Engineer: How does a nanobody grip a helical surface where small side chains and hydrophobic groups lie among charges of both signs? The target is an HTH luxR-type domain-containing protein from Streptomyces.

Target sequence: MAHPSPEPGAHDGDGAQRGEVLVLLLRVIDGLAALERAHEQVVHELRRLHPAIERDGEAVGEQVGGGFTDWCRASGLTERESLTLAALLTGATNRKIGRDLGVTERTVKNTLRSVYVKLGVSGRSEAISRTMAHMVGRRIVP

Starting nanobody: EVQLVESGGGVVQPGGSLRLSCVASRIISSLDKMAWYRQTPGNQRDWLATINSNGNTFYADSVKGRFTVSRDNAKNTVYLQMNSLRPEDTALYYCRDLDYNYWGQGTLVTVSS

The predicted pose of the binder on its target:
Amino acid sequence: MAHPSPEPGAHDGDGAQRGEVLVLLLRVIDGLAALERAHEQVVHELRRLHPAIERDGEAVGEQVGGGFTDWCRASGLTERESLTLAALLTGATNRKIGRDLGVTERTVKNTLRSVYVKLGVSGRSEAISRTMAHMVGRRIVP
Amino acid sequence: EVQLVESGGGVVQPGGSLRLSCVASRIISSLDKMAWYRQTPGNQRDWLATINSNGNTFYADSVKGRFTVSRDNAKNTVYLQMNSLRPEDTALYYCRDLDYNYWGQGTLVTVSS
């Protein structure tokens, strides 16, 4: 097995290594969302055992939150766009995102513009809000 | 709350076509991000296609070129036109409101000779 991507770019191993860390963070986020869904399934089963609360569980519906990867795919994002959105969720500036992904800040700006169009949002704040709402299983904005 | 009802499923032969419909309740009069998924027994639901309120569409590689998603906002309806159907397209097909994470109950498509 070749060591994961020592392939050089403008930033060489540091850029590739930071990209790998970001992908791992995305996997952790998706795993936590999956754990949350499993937790909700357990709560749902417990409510079936306690008929007094079964009505509330059924009335809310079985809203299953999606994972980050699911959101990105269903929104039409490329892999680069998905990584850029993930970095945005950590609160990183466009400059930091560029350093982490081995691209210029201008490239990050252009990538984010494409992300906003694909998500149907107007900017950074709404992109974060909608993505977080999907991962939690509810839309936070009215 | 969103209520979604799929219809249009059925049995077709390989190479055939079907059009699925997803009607949303009047509780929400405007749908933003709507998607189609499918599920085979023992597997997770798999994303197929999305259409946004601005008309943009996106497709999974497995169905690109064969499936077309469209919407009729006046009827609160989203469609999935499925052409060149294959046996592996046999599944329960779901409509999903991505913003509120509501699912329909599904419509069965069977592709067999």

Analyst: The structures and effects on binding are computed, so they are plausible estimates, not measurements. In the starting design, our first reference, the binder's Asp32 and Asp99 form salt bridges with target Arg130, and its Arg96 with target Asp70. Binder Trp47 and Leu98 cover target Ala74, while CDR2 reaches target Lys118.

Engineer: What does p.Asn54Asp/p.Leu98Gln do?

Analyst: Computed binding goes down sharply. Binder Asn54 in CDR2 only grazes target Val117, whereas Leu98 in CDR3 rests on target Ala74 and hydrogen-bonds through its backbone to target His134. The mutant has no reliable pose. Making that leucine polar seems the likelier cause, but the new charge at 54 could contribute.

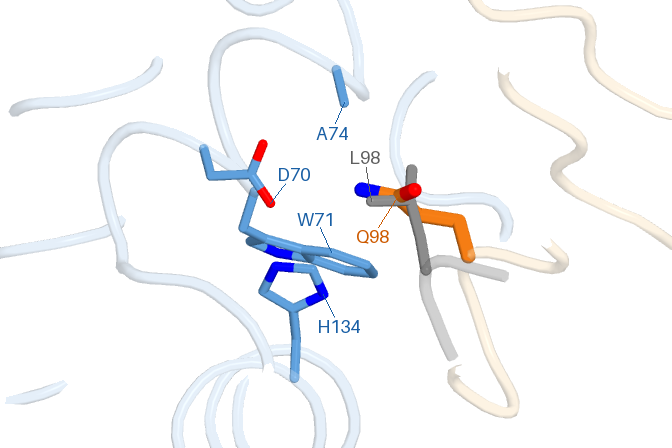
The p.Leu98Gln site, with the old side chain gray, the new one orange, and target Asp70, Trp71, Ala74 and His134 blue. These views use one predicted model apiece and draw its polar contacts as dashes; a bond that most other predictions lack is treated as absent in the text.

Engineer: And p.Phe58Ser, in CDR2?

Analyst: It brings a large predicted loss. The phenylalanine lies across target Ser75, Gly76 and Lys118, and with serine the binder cannot be placed with confidence. A small hydroxyl side chain presumably cannot cover the surface that the flat ring does.

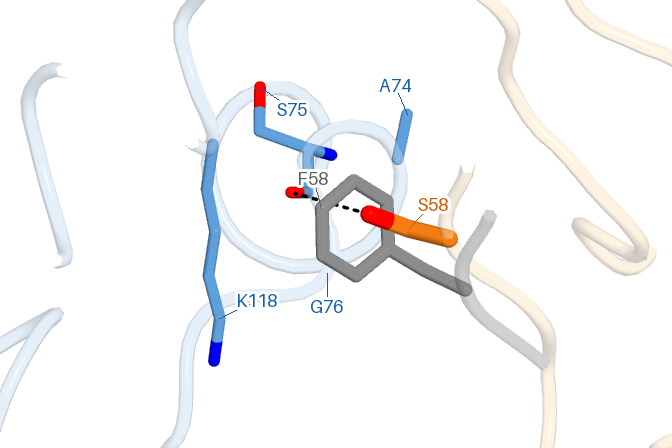
Binder p.Phe58Ser beside target Ala74, Ser75, Gly76 and Lys118.

Engineer: How does p.Lys33Met/p.Phe58Tyr fare?

Analyst: It ranks worse. In the reference, CDR1's Lys33 leans on target Trp71 and hydrogen-bonds to the backbone of target Lys118. Methionine removes the amine, while tyrosine adds a hydroxyl to the ring over target Gly76. The mutant's pose is too uncertain to show which substitution matters.

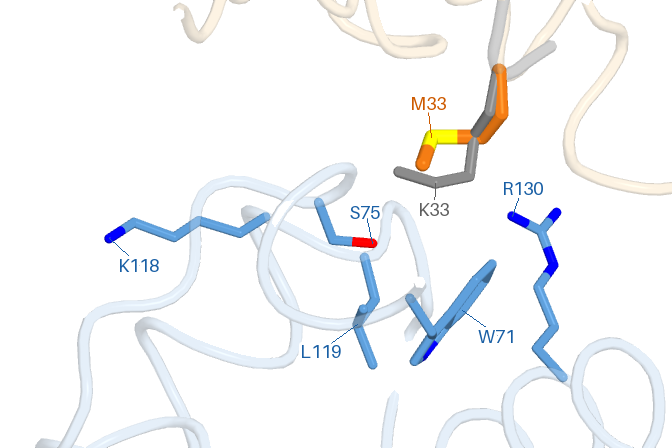
Binder p.Lys33Met, laid onto the reference pose, near target Trp71, Ser75, Lys118 and Leu119.

Engineer: What about p.Tyr102Asp, at the end of CDR3?

Analyst: Predicted affinity is about unchanged, and the reference stays. The tyrosine touches target Gln63, while aspartate finds no lasting partner, which suggests that this contact contributes little.

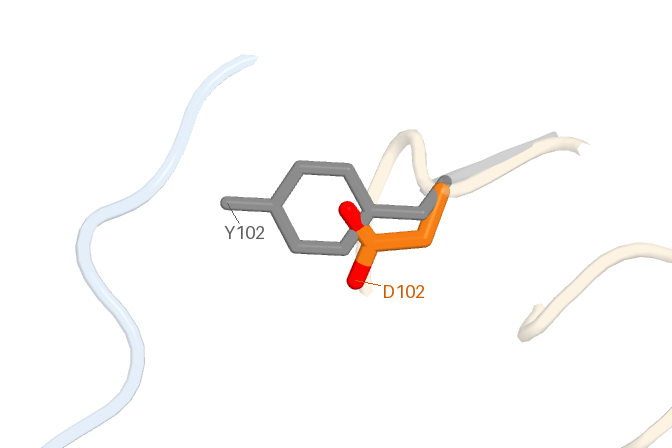
Binder p.Tyr102Asp, with the old binder laid onto the new pose and no target residue close enough to draw.

Engineer: What happens with p.Asp32Asn/p.Lys33Met?

Analyst: Predicted affinity increases, and this mutant becomes the reference. Asn32 still touches target Arg130, though without the salt bridge. Met33 gives up lysine's hydrogen bond but nestles against target Trp71, Ser75 and Leu119, and binder Asn52 gains a hydrogen bond to the backbone of target Val117. A flexible nonpolar chain plausibly suits that partly hydrophobic patch, but Met33 also appears in a mutant that ranks worse, so the gain belongs to the pair.

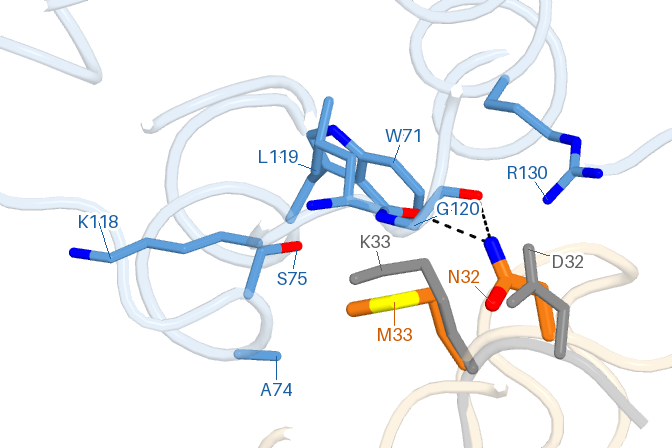
Binder p.Asp32Asn/p.Lys33Met, overlaid in the new pose, near target Trp71, Ser75, Leu119 and Arg130.

Engineer: From there, what does p.Asn32Lys/p.Leu98Tyr give?

Analyst: It ranks far worse. Binder Asn32 adjoins target Arg130, and Leu98 now fits against target Trp71 and Ala74. Lysine could repel the arginine, and tyrosine could crowd the leucine's space, but no dependable pose emerges to support either inference.

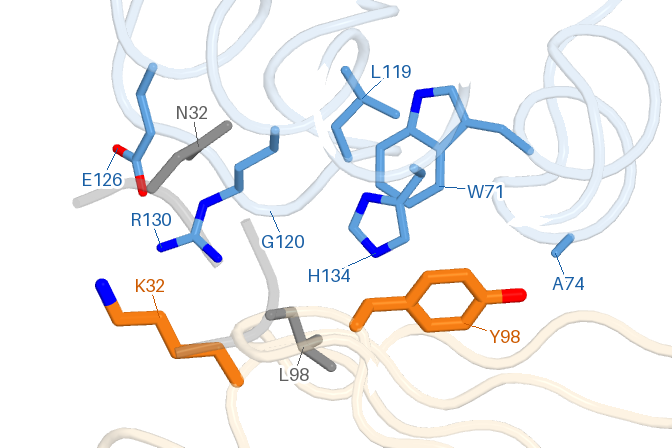
Binder p.Asn32Lys/p.Leu98Tyr among target Trp71, Ala74, Arg130 and His134.

Engineer: And p.Thr50Leu/p.Phe58Leu, both in CDR2?

Analyst: The pair is expected to reduce affinity greatly. Thr50 touches target Ala74 and hydrogen-bonds to its backbone, which leucine's side chain cannot do. At 58, a branched chain replaces the ring over target Ser75 and Gly76. Either could matter, and the mutant's placement is unresolved.

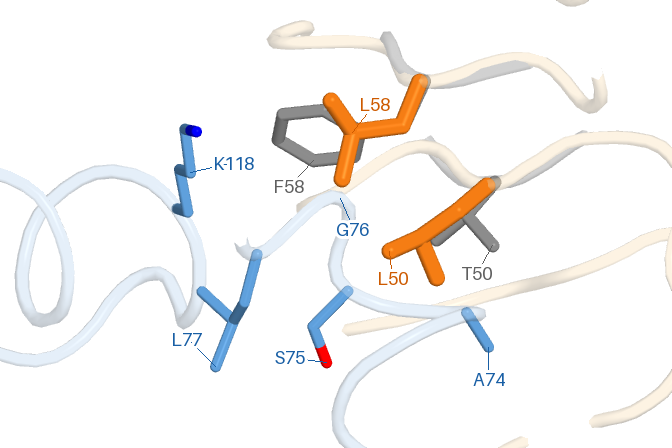
Binder p.Thr50Leu/p.Phe58Leu, laid onto the reference pose, near target Ala74, Ser75, Gly76 and Lys118.

Engineer: How about p.Asn56Tyr, in the same loop?

Analyst: Computed binding goes up, so Tyr56 joins the reference. Asparagine hydrogen-bonds to the backbone of target Val117, whereas tyrosine lies against that residue, perhaps burying more nonpolar surface. The binder also moves: its Tyr100 gains a hydrogen bond to target Arg130, Asn32 leaves that arginine, and Thr50 loses its packing against target Ala74. The benefit may therefore extend beyond the new ring.

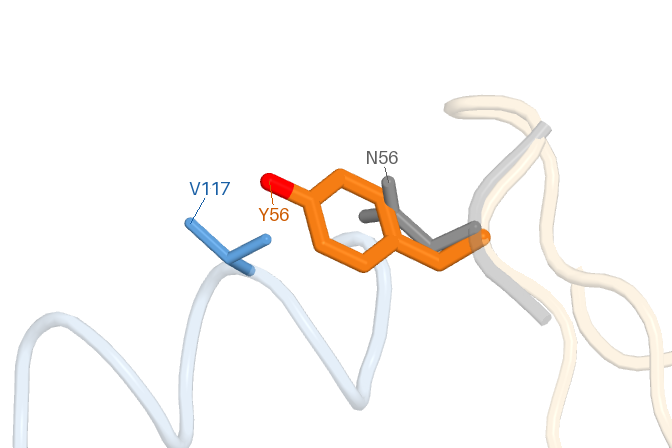
Binder p.Asn56Tyr next to target Val117.

Engineer: What is the effect of p.Asn52Arg/p.Arg96Asp?

Analyst: Predicted affinity decreases steeply. CDR2's Asn52 hydrogen-bonds to the target backbone at Val117 and Lys118, and CDR3's Arg96 pairs with target Asp70. The mutant has no convincing pose. Arginine may be too long for those backbone bonds, and aspartate at 96 would face a like charge.

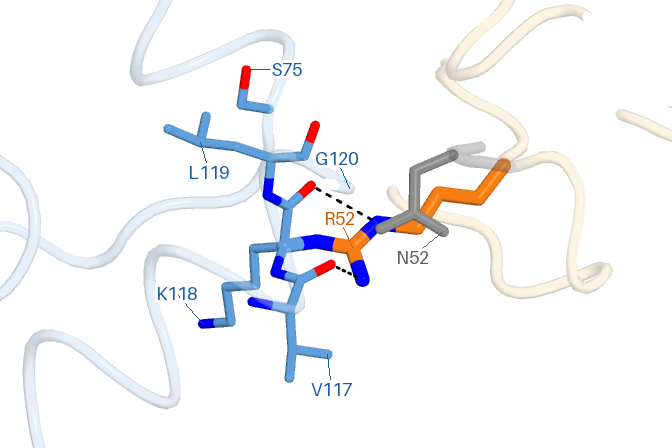
Binder p.Asn52Arg near target Val117, Lys118, Leu119 and Gly120.

Engineer: And p.Asn101Asp, in CDR3?

Analyst: That is a predicted loss. Asparagine hydrogen-bonds to the backbone and side chain of target His134. Aspartate instead rests against target Arg138, and binder Tyr100 loses its bond to target Arg130. The amide's ability to donate a hydrogen bond, which a carboxylate lacks, probably matters here.

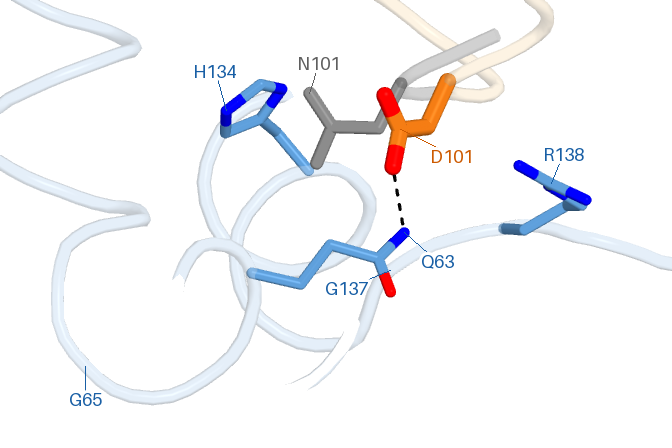
Binder p.Asn101Asp beside target His134, Gly137 and Arg138.

Engineer: Where does p.Leu98Arg land?

Analyst: It ranks far worse than the reference. Leucine's fit against target Trp71 and Ala74, with its backbone bond to target His134, gives way to an uncertain pose. This substitution isolates position 98, and suggests that a long, charged chain is poorly accommodated on that nonpolar patch.

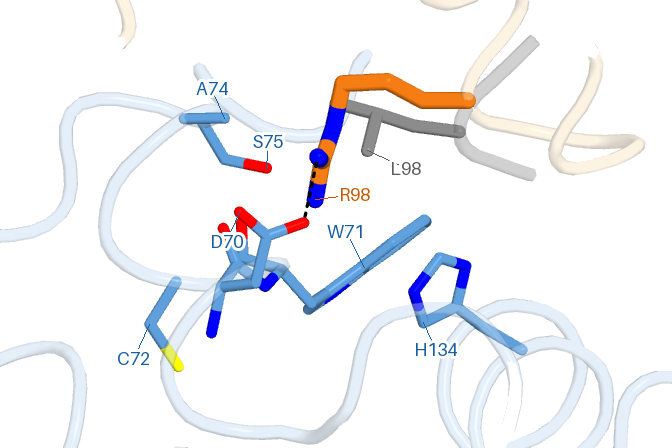
Binder p.Leu98Arg among target Asp70, Trp71, Ala74 and His134.

Engineer: What comes of p.Asn32Met/p.Arg96Gln?

Analyst: Computed binding goes down a long way. Asn32 in this reference hydrogen-bonds to the backbone of target Leu119, while methionine makes no persistent contact. Gln96 loses the salt bridge to target Asp70 and only brushes target His134. The binder shifts, and its Tyr100 and Asn101 lose their hydrogen bonds to the target, so the disruption reaches past the substituted positions.

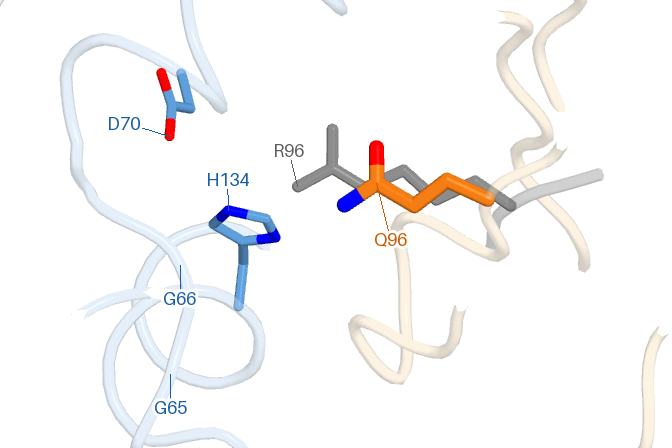
Binder p.Arg96Gln near target Gly65, Gly66, Asp70 and His134.

Engineer: How does p.Phe58His/p.Tyr102Asp compare?

Analyst: It ranks better, and both substitutions enter the reference. His58 keeps phenylalanine's contact with target Gly76 but not those with Ser75 and Lys118. Tyr102, by now touching target Val141, gives way to an aspartate with no stable partner. As the pose adjusts, binder Tyr56 moves from target Val117 to Lys118, and binder Tyr100 loses its bond to target Arg130. These contacts do not readily explain the gain. Asp102 is neutral in the starting design, but that different background cannot establish His58 as the cause.

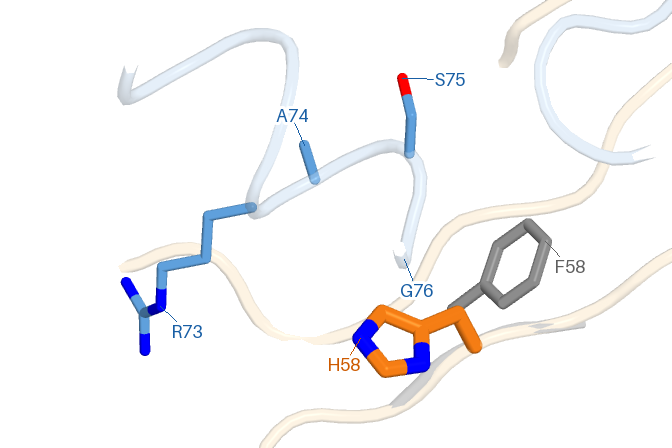
Binder p.Phe58His, overlaid in the new pose, beside target Arg73, Ala74, Ser75 and Gly76.

Engineer: What about p.Leu98Gly/p.Asn101Asp?

Analyst: The predicted loss is large, with no trustworthy pose. Glycine removes the side chain that meets target Trp71 and Ala74, and may loosen CDR3. Aspartate replaces the amide bonded to the backbone of target His134, a change already unfavorable alone.

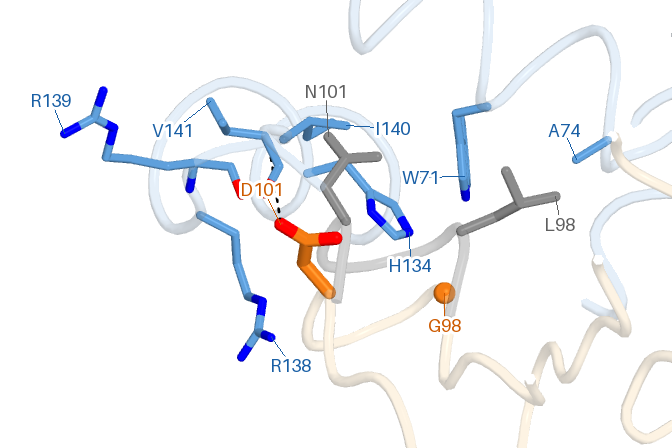
Binder p.Leu98Gly/p.Asn101Asp near target Trp71, Ala74, His134 and Arg138.

Engineer: And p.Arg96Ser/p.Asp99Glu, both in CDR3?

Analyst: Predicted affinity decreases. Glu99 preserves aspartate's salt bridge to target Arg130 and backbone bond to target His134, and adds contact with target Trp71. Ser96, however, lets go of target Asp70, as does the binder's framework Tyr37. Leaving that carboxylate without these partners is the likelier cost, though the substitutions are not separated.

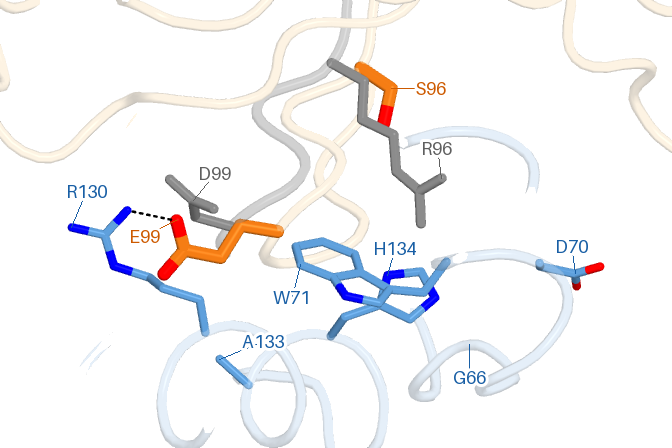
Binder p.Arg96Ser/p.Asp99Glu among target Asp70, Trp71, Arg130 and His134.

Engineer: What does p.Ser53Met/p.Leu98Tyr do?

Analyst: It is expected to reduce affinity substantially. Position 53 in CDR2 only skims target Gly120 with either side chain. Tyr98 meets target Trp71 and His134 but lacks leucine's Ala74 contact and backbone hydrogen bond. In the shifted pose, binder His58 gains a bond to the backbone of target Arg73, while binder Asn32, Tyr37 and Asp99 lose hydrogen bonds. The bulkier ring may be pushing the interface out of register.

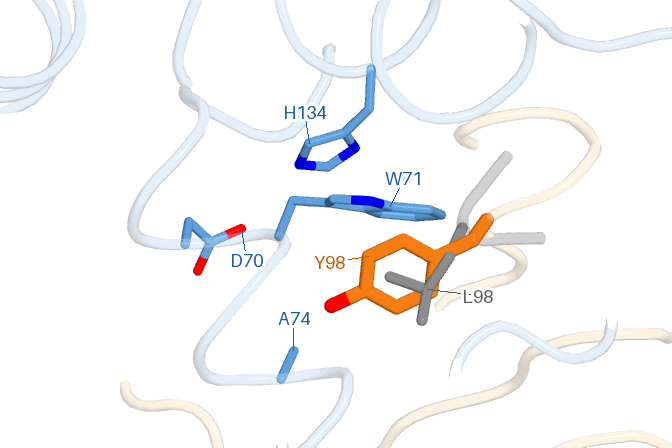
Binder p.Leu98Tyr beside target Asp70, Trp71, Ala74 and His134.

Engineer: Which design comes out best overall?

Analyst: The one carrying p.Asp32Asn/p.Lys33Met/p.Asn56Tyr/p.Phe58His/p.Tyr102Asp. It ranks far better than the start, and its modelled interface is moderately confident.

Final sequence: EVQLVESGGGVVQPGGSLRLSCVASRIISSLNMMAWYRQTPGNQRDWLATINSNGYTHYADSVKGRFTVSRDNAKNTVYLQMNSLRPEDTALYYCRDLDYNDWGQGTLVTVSS

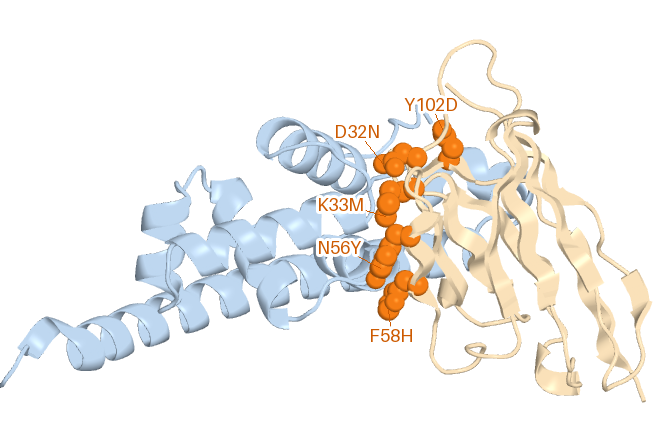
The final complex, with the target pale blue, the binder pale orange, and side chains that differ from the start as orange spheres.

Engineer: So what does this target want from a binder?

Analyst: The predictions favor a medium-sized aliphatic side chain at binder position 98, where leucine meets target Trp71 and Ala74. Around it they favor matched charges: binder Arg96, supported by Tyr37, at target Asp70, and an acidic residue at 99 facing target Arg130. Small, neutral polar side chains at binder Thr50, Asn52 and Asn101 bond to the target backbone, while framework Trp47 covers target Arg73 and Ala74.

In CDR1, the neutral pair Asn32 and Met33 is preferred near target Leu119. In CDR2, tyrosine suits position 56, and a compact ring, phenylalanine or histidine, appears to suit 58 over target Gly76. Binder position 102 seems tolerant.

The clearest things to avoid, from single substitutions, are arginine at 98, serine at 58 and aspartate at 101. Every other mutant that replaces Leu98 or Arg96 also shows a predicted loss, although each carries a second substitution, so the predictions favor keeping both.